Redesigning a Minibinder Against a Bacterial Iron-Sulfur Domain

The target is a 4Fe-4S dicluster domain-containing protein from Bacteria, and the sequence used here may be one domain of it. Proteins of this family typically hold iron-sulfur clusters through cysteine residues and often take part in electron transfer.

Target sequence: MLVIYPKWCKACGICYDLCPQGTLDSDDEGKVYIKYPETCTGCRICELHCPDFAILVTGEPRKAPKAPDK

The site combines greasy and charged features. Target residues Y5, W8 and F53 offer aromatic surface, and M1, V3, L56, V57 and T58 form a mostly hydrophobic strand region. Around them lie the basic residues K7, K10 and R44 and the acidic residues E47 and D52.

The binder is an 84-residue minibinder made of helices joined by loops.

Starting binder sequence: GREAIYERLRDLLQDGYGGSEVVDIARDDYGLSDDQVDRLKDAMDDANDALRDFVEENPDDVDPDDAAEVIAEVLADNLKEILQ

Folding the sequences together gives this model.
């Protein structure tokens, strides 16, 4: 499960640039949001690279399809 | 003391300062050296783990104010140790 705390998101783009599944995207302010929740494998790459506690991954890793092309 | 550190860090997070900003503010508030700042940054991983455990145990509680309390508890414990 992905949890986002927008108040701490500083729109740095690290998480949605790094997500290998294409799960995350930026909103109009550049802040992260979940675009394709079904594609998340729970790999925690986004969580581990966020400097601000803005995104969190809970639960066990799983297989999942990749997001459609950008 | 530890309680004053906790209250300061909690208040910063609840005011919307992200983890990286809290580290920078604590550097100034407590006069941390570069080595002490690095130790506080390492404690950020522990705070993240505590928050993840909290959310897994309380999946209906996504309130950032509750999250801030969890984070501040871990960071304050570590910062007190760093300052000793």

In the starting design, L13 and A68 of the binder pack on W8, and A67 packs on both Y5 and W8. I71 reaches W8 and F53, M44 and A47 cover F53, and L51 and V55 lie against L56. Charged pairs add to this: binder E21 with target K10, D49 with R44, and D65 with K7. The complexes are computer models, and each verdict on binding is likewise computed from them, not measured at the bench. Each mutant below is compared with the parent, meaning the best design so far.

The first mutant is Q14S/G19Y, and its modelled interaction loses strength against the parent, which is retained. Q14, on the first helix, bonds to target K7 through its backbone, and S14 does the same. G19, at the start of the second helix, has a backbone hydrogen bond to D52; Y19 keeps it and adds packing on F53. Binder V62 also gains contact with V3, but S20 loses its backbone-to-backbone bond with P51. The added aromatic contact may not repay that loss, though the pair alone cannot say which mutation matters.

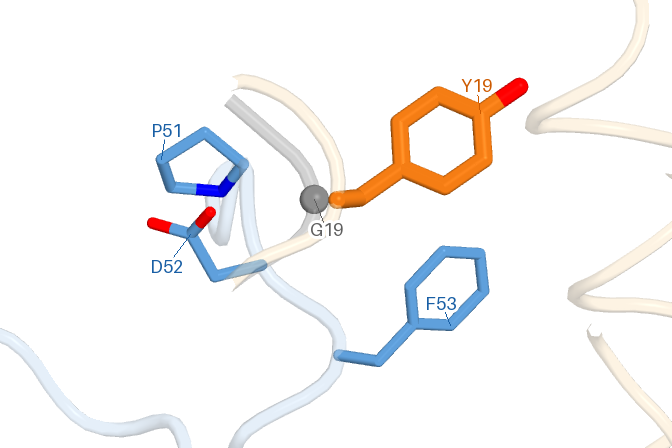
Close-up of G19Y, with the old side chain gray, the new one orange, and target residues P51, D52 and F53 blue. The close-ups each come from a single predicted structure, whose polar contacts are dashed; the description keeps to bonds found in a majority of the models.

The next mutant is G18P. In this binder, the mutation is predicted to reduce binding by a large margin, so the parent stays. G18 lies in the loop between the first two helices, only lightly touching target W8, K10 and D52. P18 packs on K10 and D52, so the local contacts actually grow and do not explain the result. Proline is much more rigid than glycine, and the loop may not accommodate it.

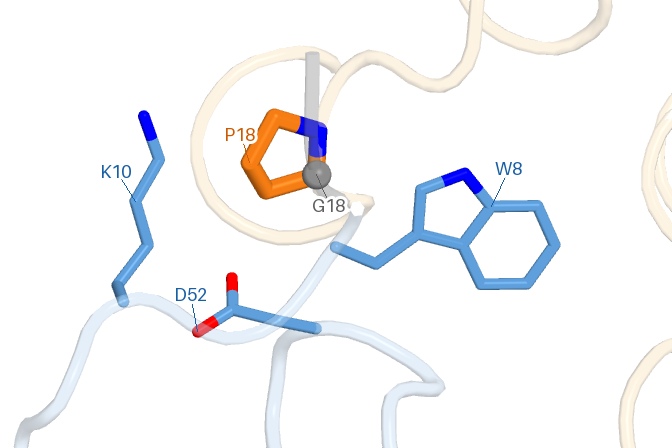
Close-up of G18P, with target residues W8, K10 and D52.

N48R changes the third helix, where N48 packs on target E47 and F53 and its side chain hydrogen-bonds to E47. The predicted binding verdict is neutral, and the parent is kept. R48 preserves both packing contacts, and its side chain now bonds to the backbone of E47. One polar interaction replaces another, which may be why little changes.

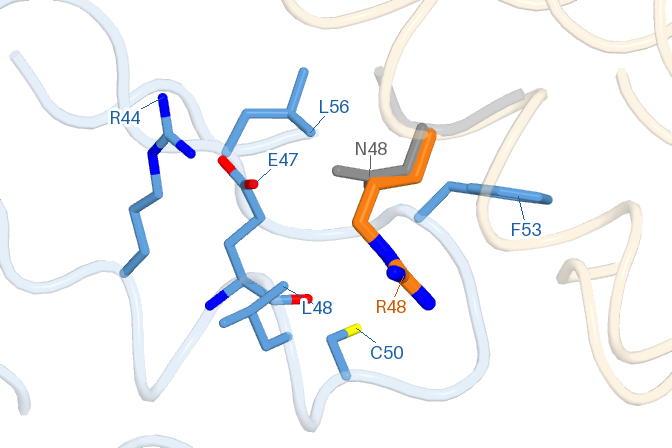
Close-up of N48R, with target residues R44, E47, L48, C50, F53 and L56.

The mutant bearing L13W/P64G is predicted to underperform the parent, which remains in place. W13, on the first helix, keeps the backbone bond to W8 and the packing there, and it also reaches F53. At the start of the fourth helix, P64 packs on Y5 and K7, whereas G64 only grazes Y5, K7 and W8. Elsewhere, A47 loses F53, N48 loses its packing on E47, and A68 loses W8. Glycine has no side chain with which to cover this surface, a likely part of the cost, but the two mutations are not separated.

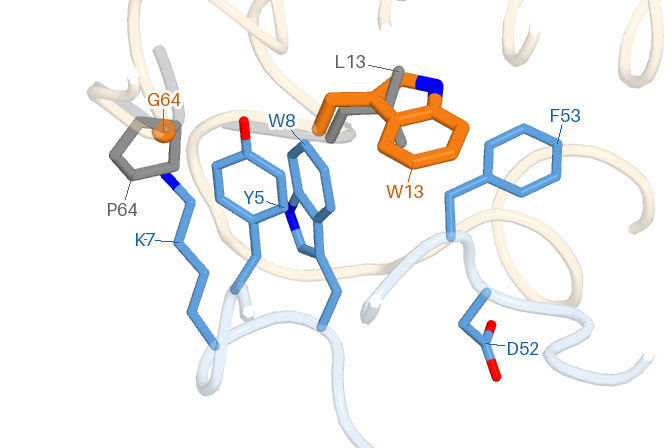
Close-up of L13W/P64G, with target residues Y5, K7, W8, D52 and F53.

G19Y now appears alone, and its predicted binding is impaired relative to the unchanged parent. Again Y19 keeps the backbone bond to D52 and packs on F53, and V62 again touches V3. This time S20 loses every hydrogen bond it makes to P51 and D52. The bulk of tyrosine probably disturbs this neighbor. The single mutant also shows that G19Y is enough to weaken the modelled complex without Q14S.

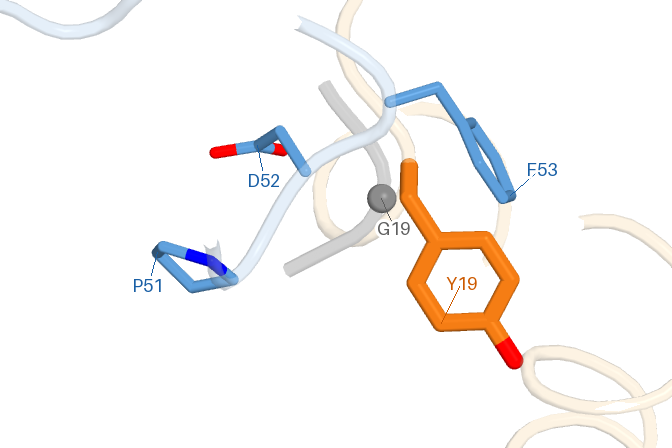
Close-up of G19Y, with target residues P51, D52 and F53.

M44Q follows, on the third helix, and per the model it probably does not alter affinity for the target. The parent is not replaced. M44 packs on F53, and so does Q44; the only listed loss is the packing of N48 on E47. Glutamine is similar in length to methionine but polar, so this spot seems to tolerate a polar side chain, at least when the contact with F53 survives.

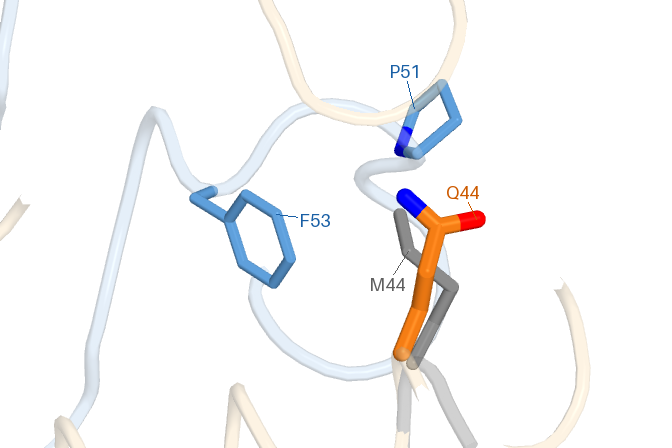
Close-up of M44Q, with target residues P51 and F53.

In Y17I/I71D, the modelled interaction is far weaker than the parent's, and the parent is retained. Y17, in the loop after the first helix, makes only slight contact with W8. I71, on the fourth helix, packs on both W8 and F53. The mutant's predicted placement on the target is too uncertain for its contacts to be read. A charged aspartate is a poor match for the aromatic surface that I71 covers, which may contribute, but the effect of Y17I is not isolated.

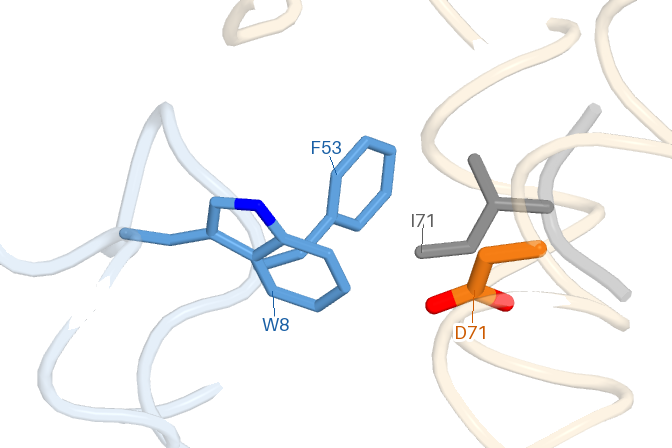
Close-up of I71D, laid onto the earlier design's pose, with target residues W8 and F53.

G18Y returns to the loop glycine that lightly touches W8, K10 and D52. In this binder, the mutation is expected to reduce binding greatly, and the parent stands. The model gives no reliable placement for the mutant, so there are no new contacts to interpret. Tyrosine is far larger than glycine, and the tight loop region may have no room for it.

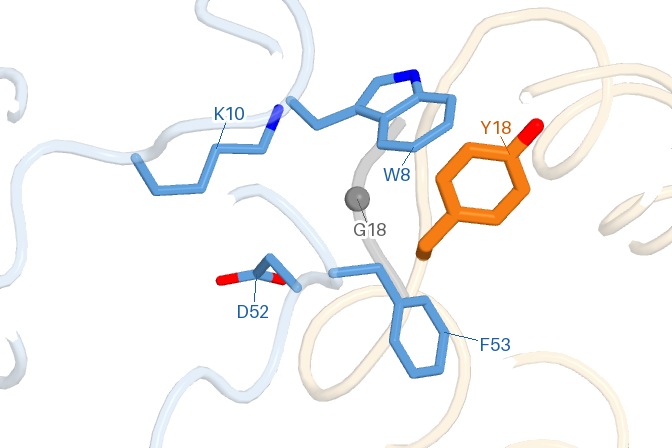
Close-up of G18Y, with target residues W8, K10, D52 and F53.

With P64V, the predicted binding verdict is favorable, and this mutant becomes the new parent. P64 packs on Y5 and K7 at the start of the fourth helix; V64 keeps both and adds W8. Nearby, V62 gains a backbone hydrogen bond to Y5, and L13 now reaches F53. There are costs too: D65 loses its salt bridge with K7, N48 loses its packing on E47, and D49 comes near the like-charged E47. The wider hydrophobic contact of valine with the two aromatic residues plausibly outweighs them.

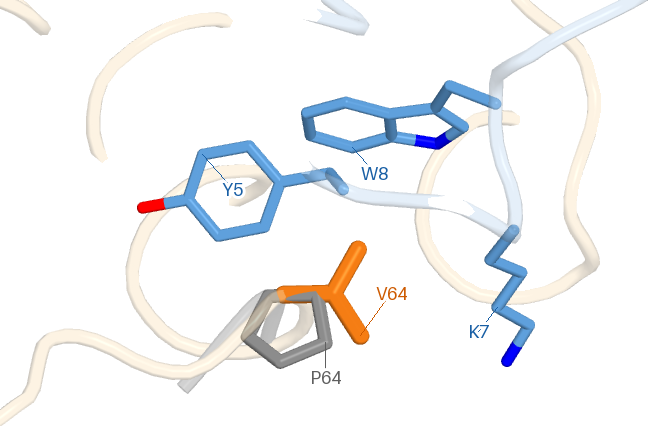
Close-up of P64V, with target residues Y5, K7 and W8.

M44K is made on the parent that carries V64. It is predicted to outperform that parent and takes its place. M44 packs on F53. K44 keeps this contact, adds packing on P51, and forms side-chain hydrogen bonds to the backbone of E47, L48 and C50. G19 and D52 also gain a backbone-to-backbone bond, while D49 loses its salt bridge with target R44. Lysine is long and charged, so it can combine packing with polar bonds, a likely source of the gain. Polarity alone did not bring one when glutamine stood here in the earlier parent.

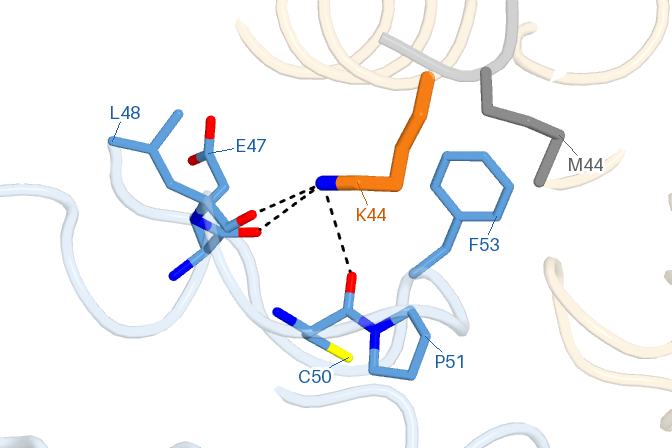
Close-up of M44K, with target residues E47, L48, C50, P51 and F53.

Next is G16D/G18Y, whose predicted binding is impaired; the parent carrying V64 and K44 remains. G16, in the loop, has a backbone bond to K10, but D16 has no steady contact with the target. Y18 packs on W8, C9 and K10. L13 and D15 gain backbone bonds to K7, and S20 gains one bond to K10. Against these, E21 loses its salt bridge with K10, G19 its backbone bond with D52, and S20 its backbone bond with P51. The losses may outweigh the new packing, with the two mutations' shares unknown.

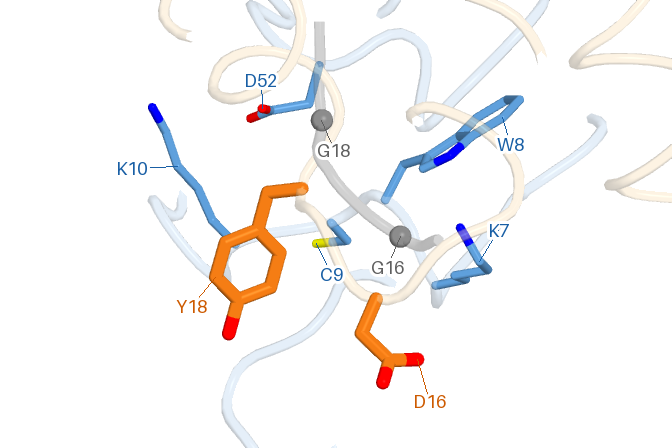
Close-up of G16D/G18Y, with target residues K7, W8, C9, K10 and D52.

A47I/E56F alters two positions on the third helix, and per the model it probably lowers affinity for the target by a wide margin. The parent is kept. I47 packs on F53 just as A47 does. E56 packs on T58 and its side chain bonds to the backbone of G59, whereas F56 holds no steady target contact. N48 also loses F53, and R52 loses L56. Phenylalanine cannot replace glutamate's charged, hydrogen-bonding group, which may account for some of the drop, but I47 could contribute as well.

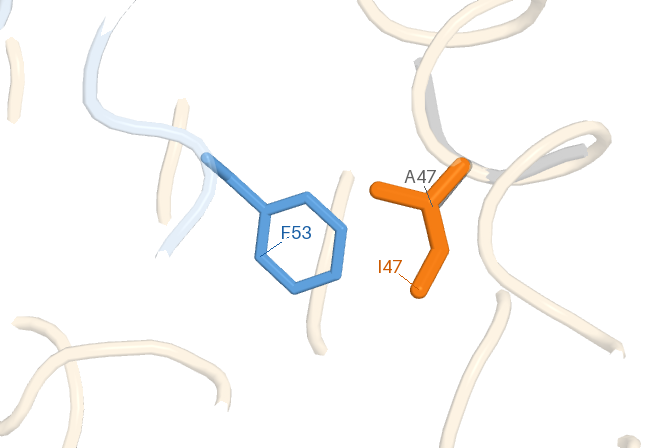
Close-up of A47I, with target residue F53.

For E73D, on the fourth helix, the modelled interaction keeps the strength of the parent, which is not replaced. Neither E73 nor D73 has a steady contact with the target. The one listed change lies elsewhere: D49 is no longer close to E47. Glutamate and aspartate carry the same charge, so a neutral result away from the interface is unsurprising.

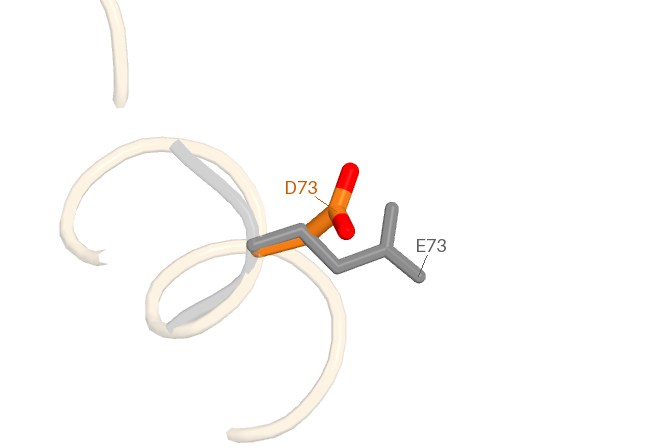
Close-up of E73D, where no target residue is close enough to be drawn.

L75A shortens a side chain further along the same helix. In this binder, it is predicted to reduce binding, and the parent stays. L75 packs on F53, while A75 makes no steady contact. L51 gains Y5 and V62 gains V3, but V62 loses its backbone bond to Y5. Alanine is probably too small to replace leucine's hydrophobic contact.

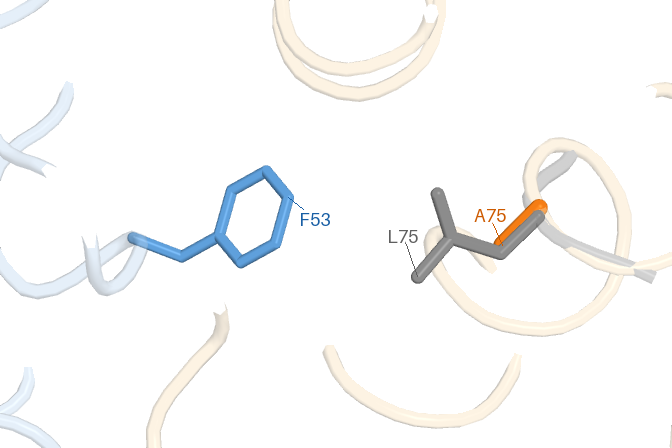
Close-up of L75A, with target residue F53.

With K80L, near the end of the fourth helix, the predicted verdict is neutral, and the parent is unchanged. Neither K80 nor L80 has a steady contact with the target, and no other contact changes. The position appears to lie outside the interface, so the swap of charge for grease has little to act on.

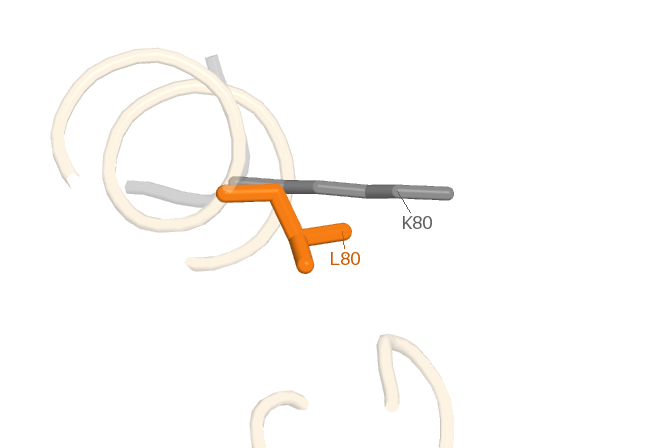
Close-up of K80L, where no target residue is close enough to be drawn.

The mutant bearing E21M/K44R is predicted to underperform the parent, which is retained. E21, on the second helix, forms a salt bridge with target K10; M21 only brushes K10 and D52. On the third helix, the binder's new R44 still packs on F53 but loses K44's bonds to the target backbone and its packing on P51. L13 regains F53 and N48 its bond to E47, while G19 loses its backbone bond with D52. Uncharged methionine cannot pair with K10, a plausible part of the loss, although the arginine may matter equally.

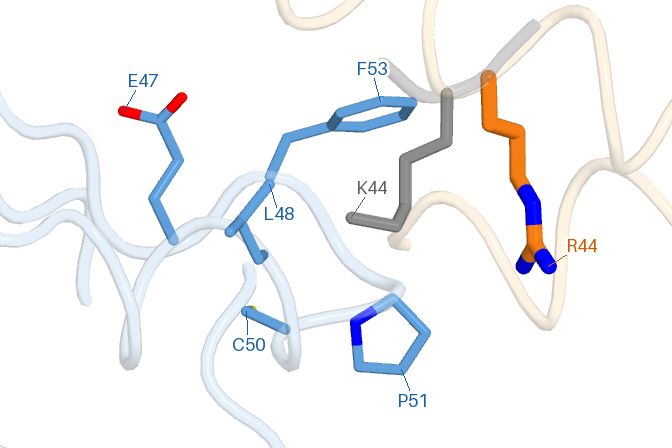
Close-up of K44R, with target residues E47, L48, C50, P51 and F53.

N48R/P59L brings arginine back to position 48, now in the parent with V64 and K44. Its predicted binding is improved, and it becomes the new parent. N48 packs on E47 and F53; R48 keeps both and adds L48 of the target. P59, in a loop, has no steady target contact, and neither does L59. D49 regains its salt bridge with target R44, R52 packs on E47, and V55 reaches V3. K44 loses its bond to C50, and G19 its backbone bond with D52. Arginine's larger side chain may explain the extra packing, but N48R alone was neutral in the starting design, so the gain cannot be assigned to either mutation.

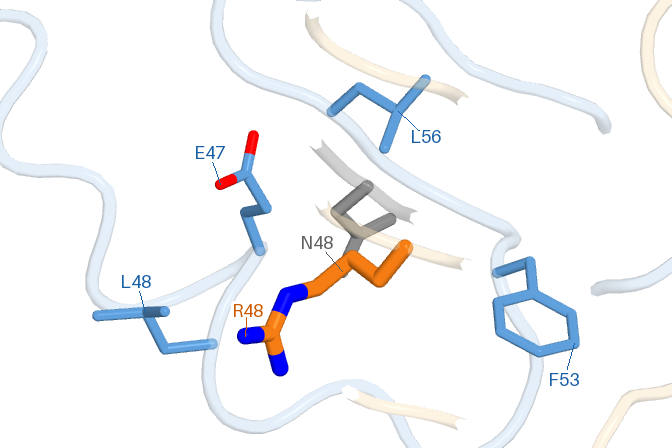
Close-up of N48R, with target residues E47, L48, F53 and L56.

This mutant is the best design overall, and it is predicted to bind far better than the starting one. It carries four mutations: M44K, N48R, P59L and P64V.

Final binder sequence: GREAIYERLRDLLQDGYGGSEVVDIARDDYGLSDDQVDRLKDAKDDARDALRDFVEENLDDVDVDDAAEVIAEVLADNLKEILQ

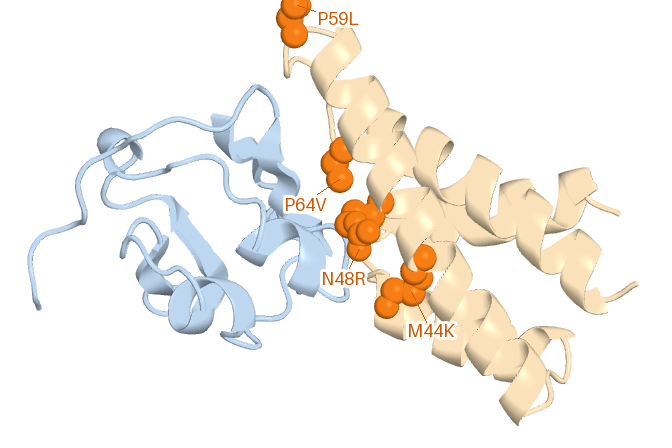
The whole final complex, with the target pale blue, the binder pale orange, and the side chains that differ from the start shown as orange spheres.

What does this target want from a binder? The predictions favor hydrophobic side chains facing Y5, W8 and F53. At position 64, valine is favored over proline, and glycine fares poorly in a double mutant. L13, A67, A68 and I71 cover the same aromatic region; aspartate at 71 is best avoided, though it was tried only with Y17I. L75 is worth keeping too, since alanine there weakens the predicted binding. L51 and V55 supply hydrophobic contact for the strand around L56.

Position 44 favors a side chain that can pack on F53 and also bond to the target's backbone. Lysine does both, glutamine is merely tolerated, and arginine is unproven because it came with E21M. Arginine at 48 is acceptable and may help beside E47, depending on its background. Acidic side chains suit the basic residues: E21 faces K10, and D49 faces R44. E56 seems worth keeping for T58 and G59, although its only replacement came with A47I.

The loop and the start of the second helix call for restraint. G18 is best left as glycine: proline and tyrosine each bring a large predicted loss on their own. G19 also favors glycine, because tyrosine gains F53 but disturbs the bonds of S20. Positions 73 and 80, away from the target, tolerate the changes tried but offer no predicted gain.